A binder for this site on the bacterial addiction module toxin RelE had to meet three kinds of chemistry at once: a helix rich in lysine and arginine, a strand edge offering backbone hydrogen bonds, and a hydrophobic patch of phenylalanine, leucine and tyrosine. All structures and binding outcomes described here were computed, and none was measured.

Target sequence: MRVFKTKPFTRFARKEGINDAKLVEAVLEMEKGLDVVDMGGGLFKKRVARPGGGKRGGYRTAIAYREGMRSVFLHGFPKNDKANLTDEELAQLKKFAKLYL

Starting minibinder, 79 residues: MTDEEKRAIVEALQDKFLARVKEIRKLPIGFDEEDRLEDEAEAEIRAEFLKAIAGASPDDRAAMKEIFDVFMLVNHPIQ

Here is the predicted structure of the unmutated complex.
């Protein structure tokens, strides 16, 4: 199964210090249903753990995922920015997932 | 054009782009230079894309541009 990042997510991961190994681990956890919310249309909201961090210290991310095929990290939420996607942000991410998957 | 045909053209160009990105990321350079080289590669692939679809109908070109913009945002393979 192939795992990717978008350009905006790559910049987010660099700024937050999230390495690729943590992102692969998060996809494996998502496949087991751990700390993930199904948003519909192949879009998932997933928490990515920090090194040495607890469950409250993780990063919230949005992933487009098709089982057995591919996953792509689309969006990362800055720590202490906002808790949820706006309706417009969600629509854009779902449109992305529809076109890409 | 069928949806499958439109996607196949975009996917082939994305594969070409990702191969370029993989080679750029092997270079001993900083993130700013890496990003600049990736932007240049994207621009070259976009020029190739626009040439490839120039003979398509206006509706097909619009649909393919939307797909292309989405696929080119996927710029970093992890595995």
């Amino acid at each position: 199964m192939r795992v990717f990042k978008t350009k905006p997510f790559t910049r987010f991961a660099r700024k937050e210090g999230i390495n690729d190994a943590k992102l692969v681990e998060a996809v494996l956890e998502m496949e087991k249903g751990l700390d993930v919310v199904d948003m519909g249309g192949g879009l998932f909201k997933k928490r990515v753990a920090r090194p040495g961090g607890g469950k409250r210290g993780g990063y919230r991310t949005a992933i487009a995922y098709r089982e057995g095929m591919r996953s792509v990290f689309l969006h990362g939420f800055p720590k202490n920015d906002k808790a949820n996607l706006t309706d417009e942000e969600l629509a854009q991410l779902k449109k992305f997932a529809k076109l890409y998957l | 054009m069928t949806d499958e045909e439109k996607r196949a053209i975009v996917e082939a160009l994305q594969d070409k782009f990702l191969a370029r990105v993989k080679e750029i990321r092997k270079l001993p350079i900083g993130f700013d230079e890496e990003d600049r080289l990736e932007d240049e590669a994207e621009a070259e692939i976009r020029a190739e894309f626009l040439k490839a679809i120039a003979g398509a109908s206006p509706d097909d070109r619009a649909a393919m541009k939307e797909i292309f913009d989405v696929f080119m945002l996927v710029n970093h393979p992890i595995q």

The starting model had three helices and a C-terminal strand. Acidic residues on its second helix faced the target's Lys7 and Arg14, its third helix lay against the target's Phe96, Leu99 and Tyr100, and its strand paired with the target's backbone at Val3 and Lys5. A script chose the swaps, making each candidate from the template, meaning the best design up to that point.

The first candidate, F31Y+H76R, was predicted to improve binding. Binder Tyr31 rested on target Arg14 as the phenylalanine had. Binder Arg76 kept the histidine's backbone hydrogen bond and packing with target Lys5 and also reached Thr10, which gained a hydrogen bond with binder Asn75. The closer fit around Thr10 may have outweighed bringing a positive charge near Arg14, though neither swap was tested alone. Both entered the template.

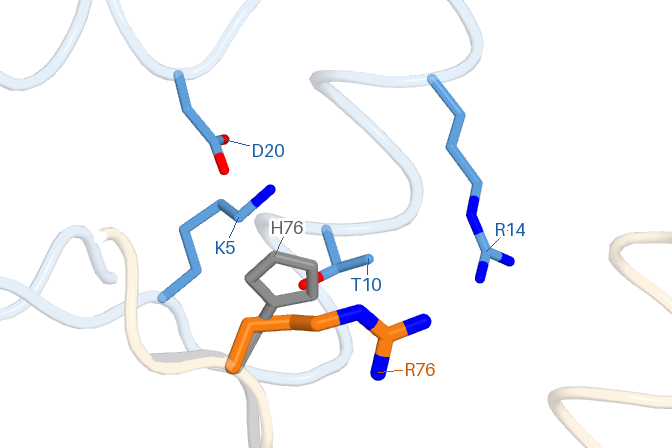
H76R with target Lys5, Thr10, Arg14 and Asp20; close-ups show the old side chain in gray, the new one in orange and target residues in blue. Each close-up shows one of several predicted models, with close polar atoms joined by dashes; the discussion ignores those that don't recur across predictions.

With E66V+F71P, computed binding went down sharply. Binder Glu66 had formed a salt bridge with target Lys95 and touched Leu99, while binder Phe71 had leaned on target Tyr100. The candidate could not be placed reliably on the target, so its contacts were unknown. Valine cannot form a salt bridge and proline tends to break helices, so either could have been responsible. The pair was dropped.

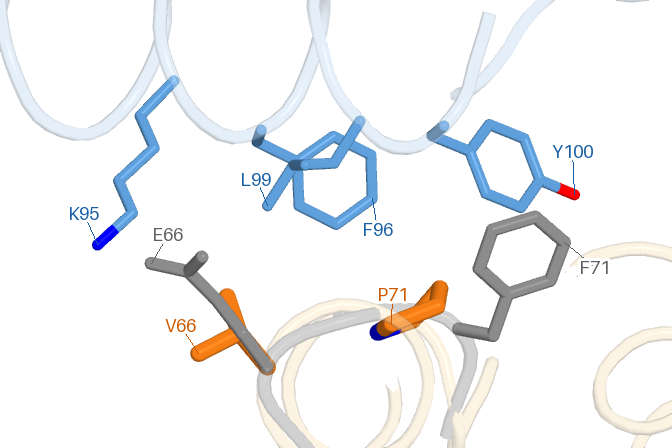
E66V+F71P laid onto the template's pose, beside target Lys95, Phe96, Leu99 and Tyr100.

D35W+L73I was expected to be a much weaker binder and was discarded. Binder Ile73 kept the leucine's contacts with target Thr6, Lys7 and Phe96. Binder Trp35 lay against target Lys7, Thr10 and Arg11, but the aspartate's salt bridge to Arg14 was gone, as was the one from binder Glu34. Lost charge pairing seemed the likelier cause, although a β-branched isoleucine might also have strained the end of the third helix.

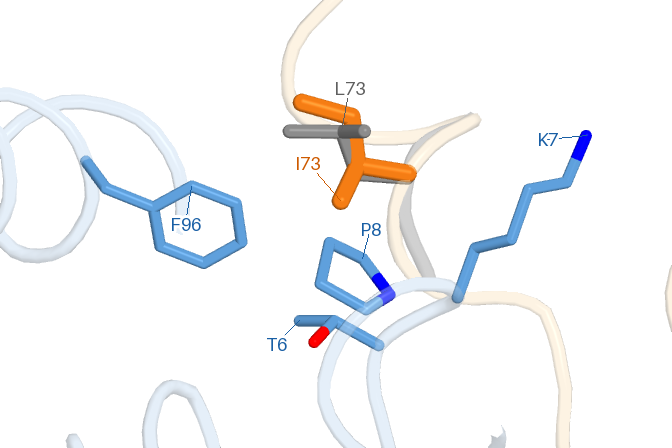
L73I with target Thr6, Lys7, Pro8 and Phe96.

Predicted affinity was higher for E38S+I67L+V70I. Binder Leu67 settled onto target Leu99, which the isoleucine had only grazed. Binder Ile70 retained target Phe96 and Leu99 but lost Tyr100, and position 38 made no lasting contact before or after. Elsewhere, binder Asp15 gained a salt bridge with target Arg2. A better hydrophobic fit around Leu99 was a plausible explanation, but the credit could not be divided, and all three swaps were carried forward.

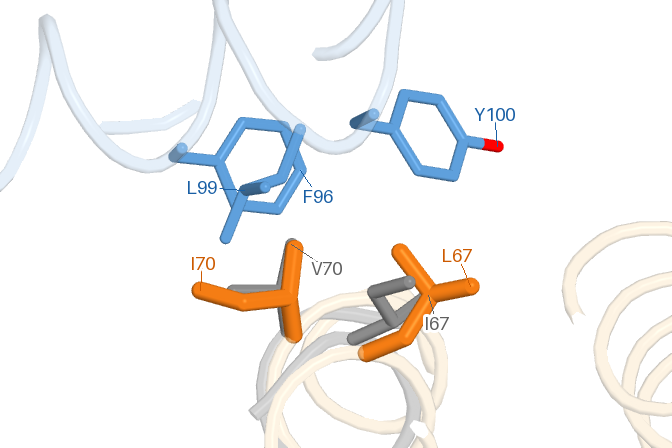
I67L+V70I with target Phe96, Leu99 and Tyr100.

I29V left computed binding essentially unchanged. Neither side chain at this binder loop position engaged the target steadily, so removing a methyl group presumably had little to disturb. The template kept Ile29.

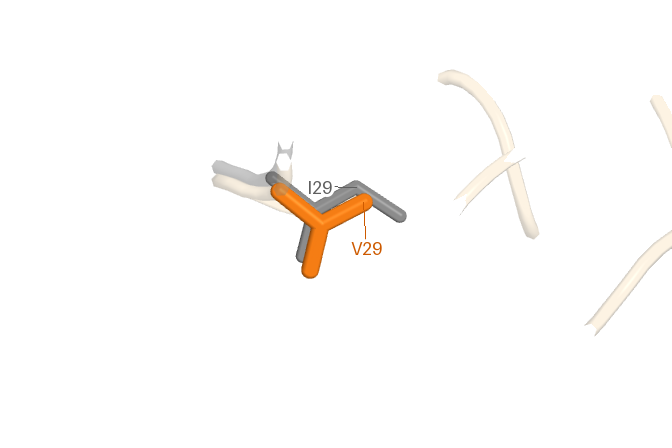
I29V, with no target residue near enough to be drawn.

R25E+Y31N+K51A was expected to bind about as well as the template and was not adopted. On the binder's first helix, Arg25 had paired with target Asp20 while sitting near the positive Lys5. Glu25 did neither, so an attraction and a repulsion may have been lost together. Binder Asn31 still touched target Arg14, suggesting that a ring was dispensable there, and position 51 stayed out of steady contact.

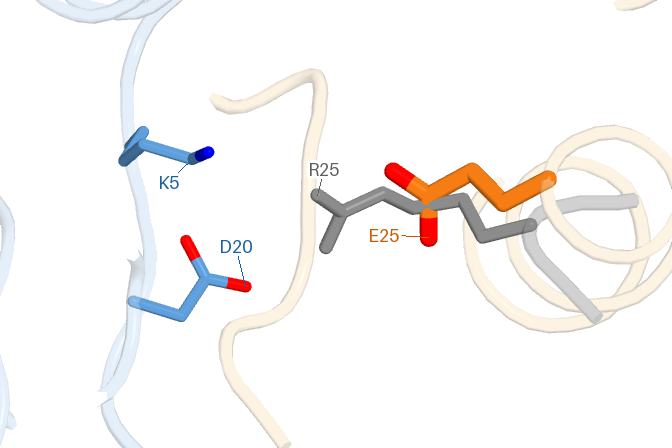
R25E with target Lys5 and Asp20.

For D15W, predicted affinity stayed about level. This first-helix position gave up its salt bridge with target Arg2 to set a tryptophan against target Phe4, and binder Glu11 picked up a salt bridge with target Arg70. The gains apparently just offset the loss, and Asp15 remained.

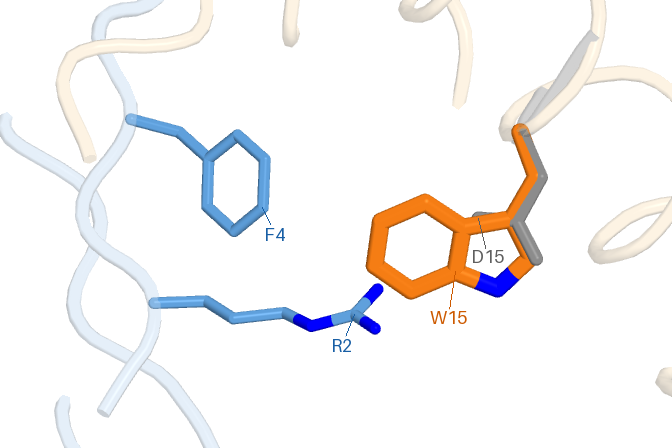
D15W with target Arg2 and Phe4.

L18I+I70L+F71Y was predicted to destabilize the complex and was set aside. The contacts did not explain this well. Binder Ile18 still met target Phe4, binder Tyr71 still met target Tyr100, and binder Leu70 added Tyr100 to its existing partners, while binder Glu66 slipped off target Leu99. Altered branching or the added hydroxyl may have fitted less comfortably, since touching the same residues does not guarantee equally good packing.

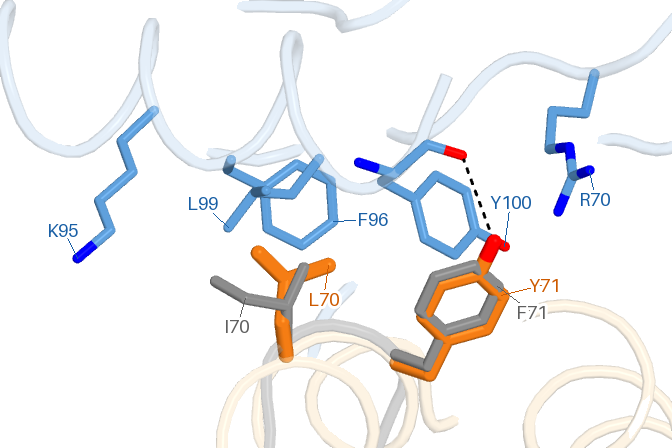
I70L+F71Y with target Arg70, Lys95, Phe96, Leu99 and Tyr100.

The single swap E34D was predicted to impair binding. Binder Glu34 had formed a salt bridge from the second helix to target Arg14, whereas aspartate, one methylene shorter, hardly reached it. Because the charge was unchanged, the result pointed to side-chain length as the requirement. The glutamate was retained.

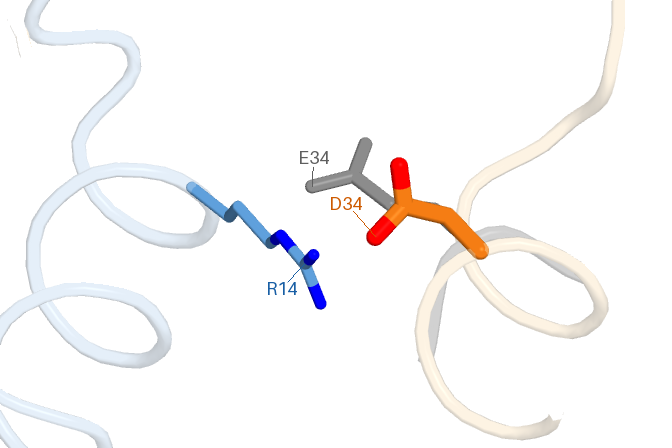
E34D with target Arg14.

Computed binding went up with P77R, which joined the template. In the binder's strand, proline had touched target Phe4; arginine kept that contact and also lay along target Arg2, despite their like charges. Binder Ile70 gained target Tyr100 and binder Ile78 gained target Val24, although binder Asp15 lost its salt bridge. Proline restricts the backbone and suits strands poorly, so its removal may have mattered as much as the arginine's added packing.

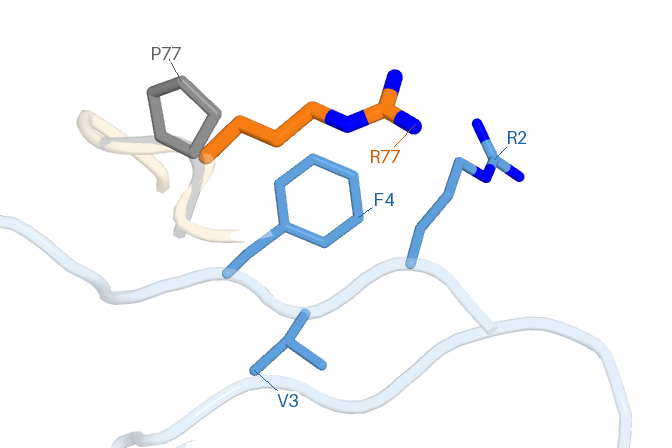
P77R with target Arg2, Val3 and Phe4.

Q14H+P28G+I70V made no appreciable difference to predicted affinity, and the template stood. Binder Gln14 had touched and hydrogen-bonded to target Tyr100, which His14 did not. Binder Val70 covered the same hydrophobic residues as isoleucine, and loop position 28 had no steady partner either way. A salt bridge gained between binder Glu11 and target Arg70 may have compensated for the lost hydrogen bond.

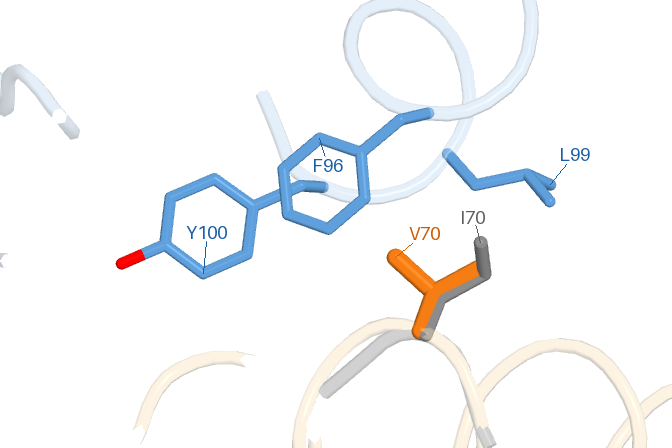
I70V with target Phe96, Leu99 and Tyr100.

F71Y+L73A+R76V was predicted to leave the complex about as stable as before and was not taken up. Binder Tyr71 stayed on target Tyr100, while the smaller Ala73 and Val76 lost target Phe96 and Thr10, respectively. Both kept their backbone hydrogen bonds, which may have mattered more than their side chains. Val76 also removed a positive charge near target Arg14, possibly offsetting the lost packing.

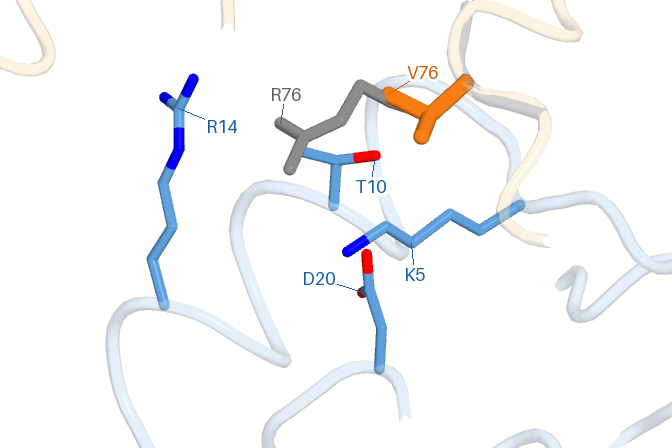
R76V with target Lys5, Thr10, Arg14 and Asp20.

Predicted affinity was lower for R25W+I70V+R76I, so the template was kept. Binder Arg25, by then only brushing target Asp20, became a tryptophan lying on target Arg14. Binder Val70 preserved its position's contacts, and binder Ile76 held target Lys5 but lost Thr10. Val70 and a similar β-branched residue at 76 had each appeared in neutral candidates, which cast some suspicion on the tryptophan, but the contacts did not settle the cause.

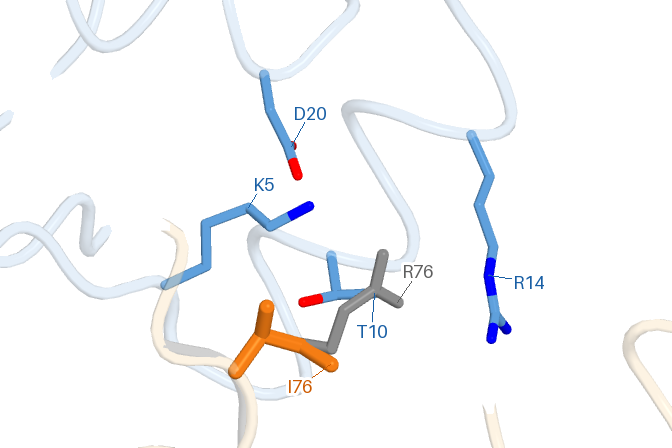
R76I with target Lys5, Thr10, Arg14 and Asp20.

With Q79V, computed binding held roughly steady. The binder's terminal residue kept its backbone hydrogen bond to target Val3 and its packing against Val3 and Val24. It added a contact with target Arg2, while binder Ile78 lost Val24. The position appeared tolerant as long as the strand stayed paired, and Gln79 was left in place.

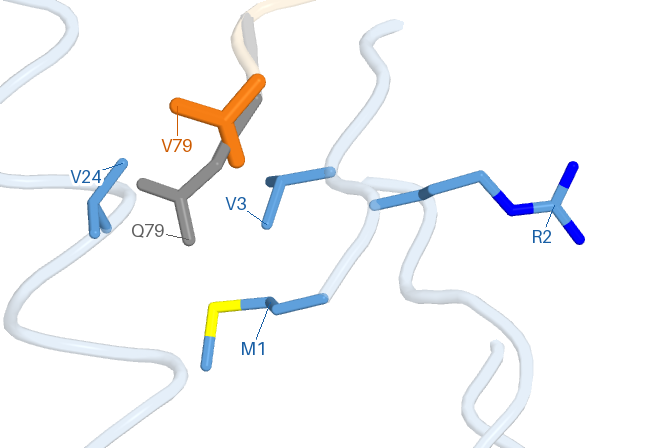
Q79V with target Met1, Arg2, Val3 and Val24.

L18A was predicted to impair binding severely and was rejected. From the binder's first helix, Leu18 had reached target Phe4, which alanine could not, and binder Gln14 also lost its hold on target Tyr100. Losing the Gln14 contacts had been tolerated in an earlier candidate, so a hydrophobic gap beside Phe4 was the likelier cause, perhaps with looser packing within the binder itself.

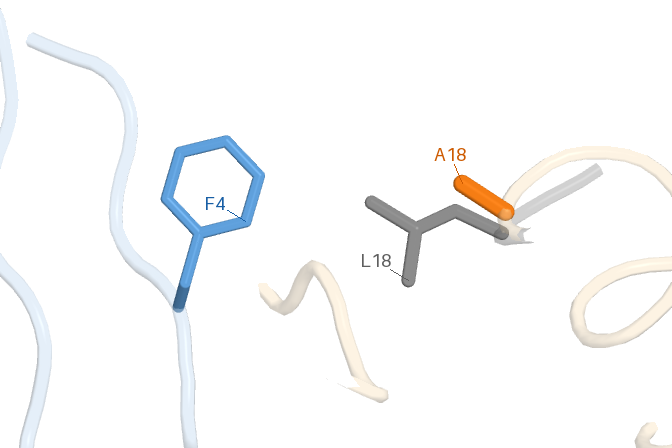
L18A with target Phe4.

R7D+D35T was expected to be a far weaker binder and was not kept. Binder Arg7 had hydrogen-bonded to the backbone of target Leu99 and Tyr100, and binder Asp35 had formed salt bridges with target Arg11 and Arg14. No trustworthy bound arrangement emerged for the candidate. Aspartate cannot replace arginine as a hydrogen-bond donor, and threonine carries no charge, so either swap or both could have caused the decline.

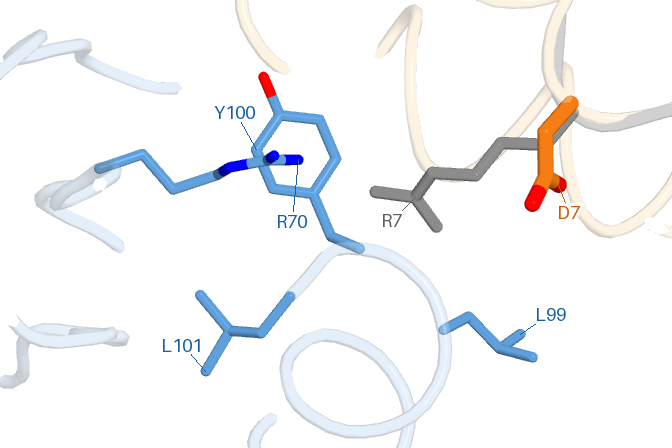
R7D laid onto the template's pose, beside target Arg70, Leu99, Tyr100 and Leu101.

The best design overall carried F31Y+E38S+I67L+V70I+H76R+P77R. Its interface was modelled with confidence, and its predicted binding was far better than that of the starting design.

Final sequence: MTDEEKRAIVEALQDKFLARVKEIRKLPIGYDEEDRLSDEAEAEIRAEFLKAIAGASPDDRAAMKELFDIFMLVNRRIQ

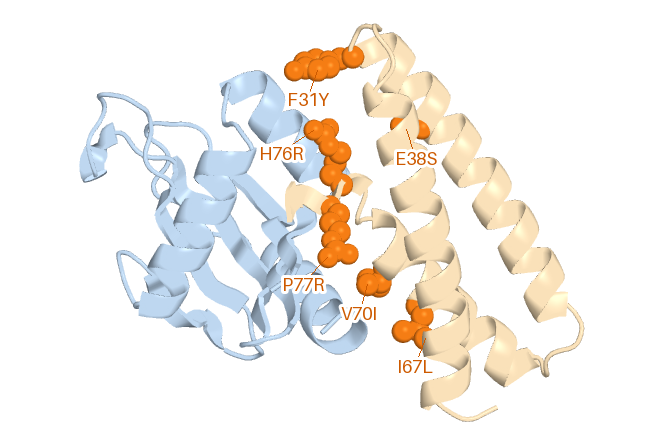
The whole final complex, with the target in pale blue, the binder in pale orange and side chains that differ from the start as orange spheres.

Against the target's basic helix, the predictions favored acidic side chains with enough reach: glutamate at binder position 34 for Arg14, and probably aspartate at 35 for Arg11 and Arg14, though 35 was never changed alone. Against the hydrophobic surface, they favored leucine at binder position 18 on target Phe4. Binder Leu67, Ile70 and Phe71 covered the patch formed by target Phe96, Leu99 and Tyr100, with valine at 70 tolerated in one combination. Binder Arg7 and Glu66 made polar contacts at its rim and looked worth keeping, on the evidence of paired swaps only.

Along the target's strand edge, the predictions favored backbone pairing by binder residues 73 to 79, with arginine preferred over proline at 77 and some freedom of side chain at 73, 76 and 79. Binder Asp39, Val74, Asn75 and Ile78 also lay in the interface but were never varied. The models argued most clearly against shortening binder Glu34 or trimming Leu18 to alanine, and less directly against neutralizing Asp35, reversing the charge of Arg7 or placing proline in the third helix.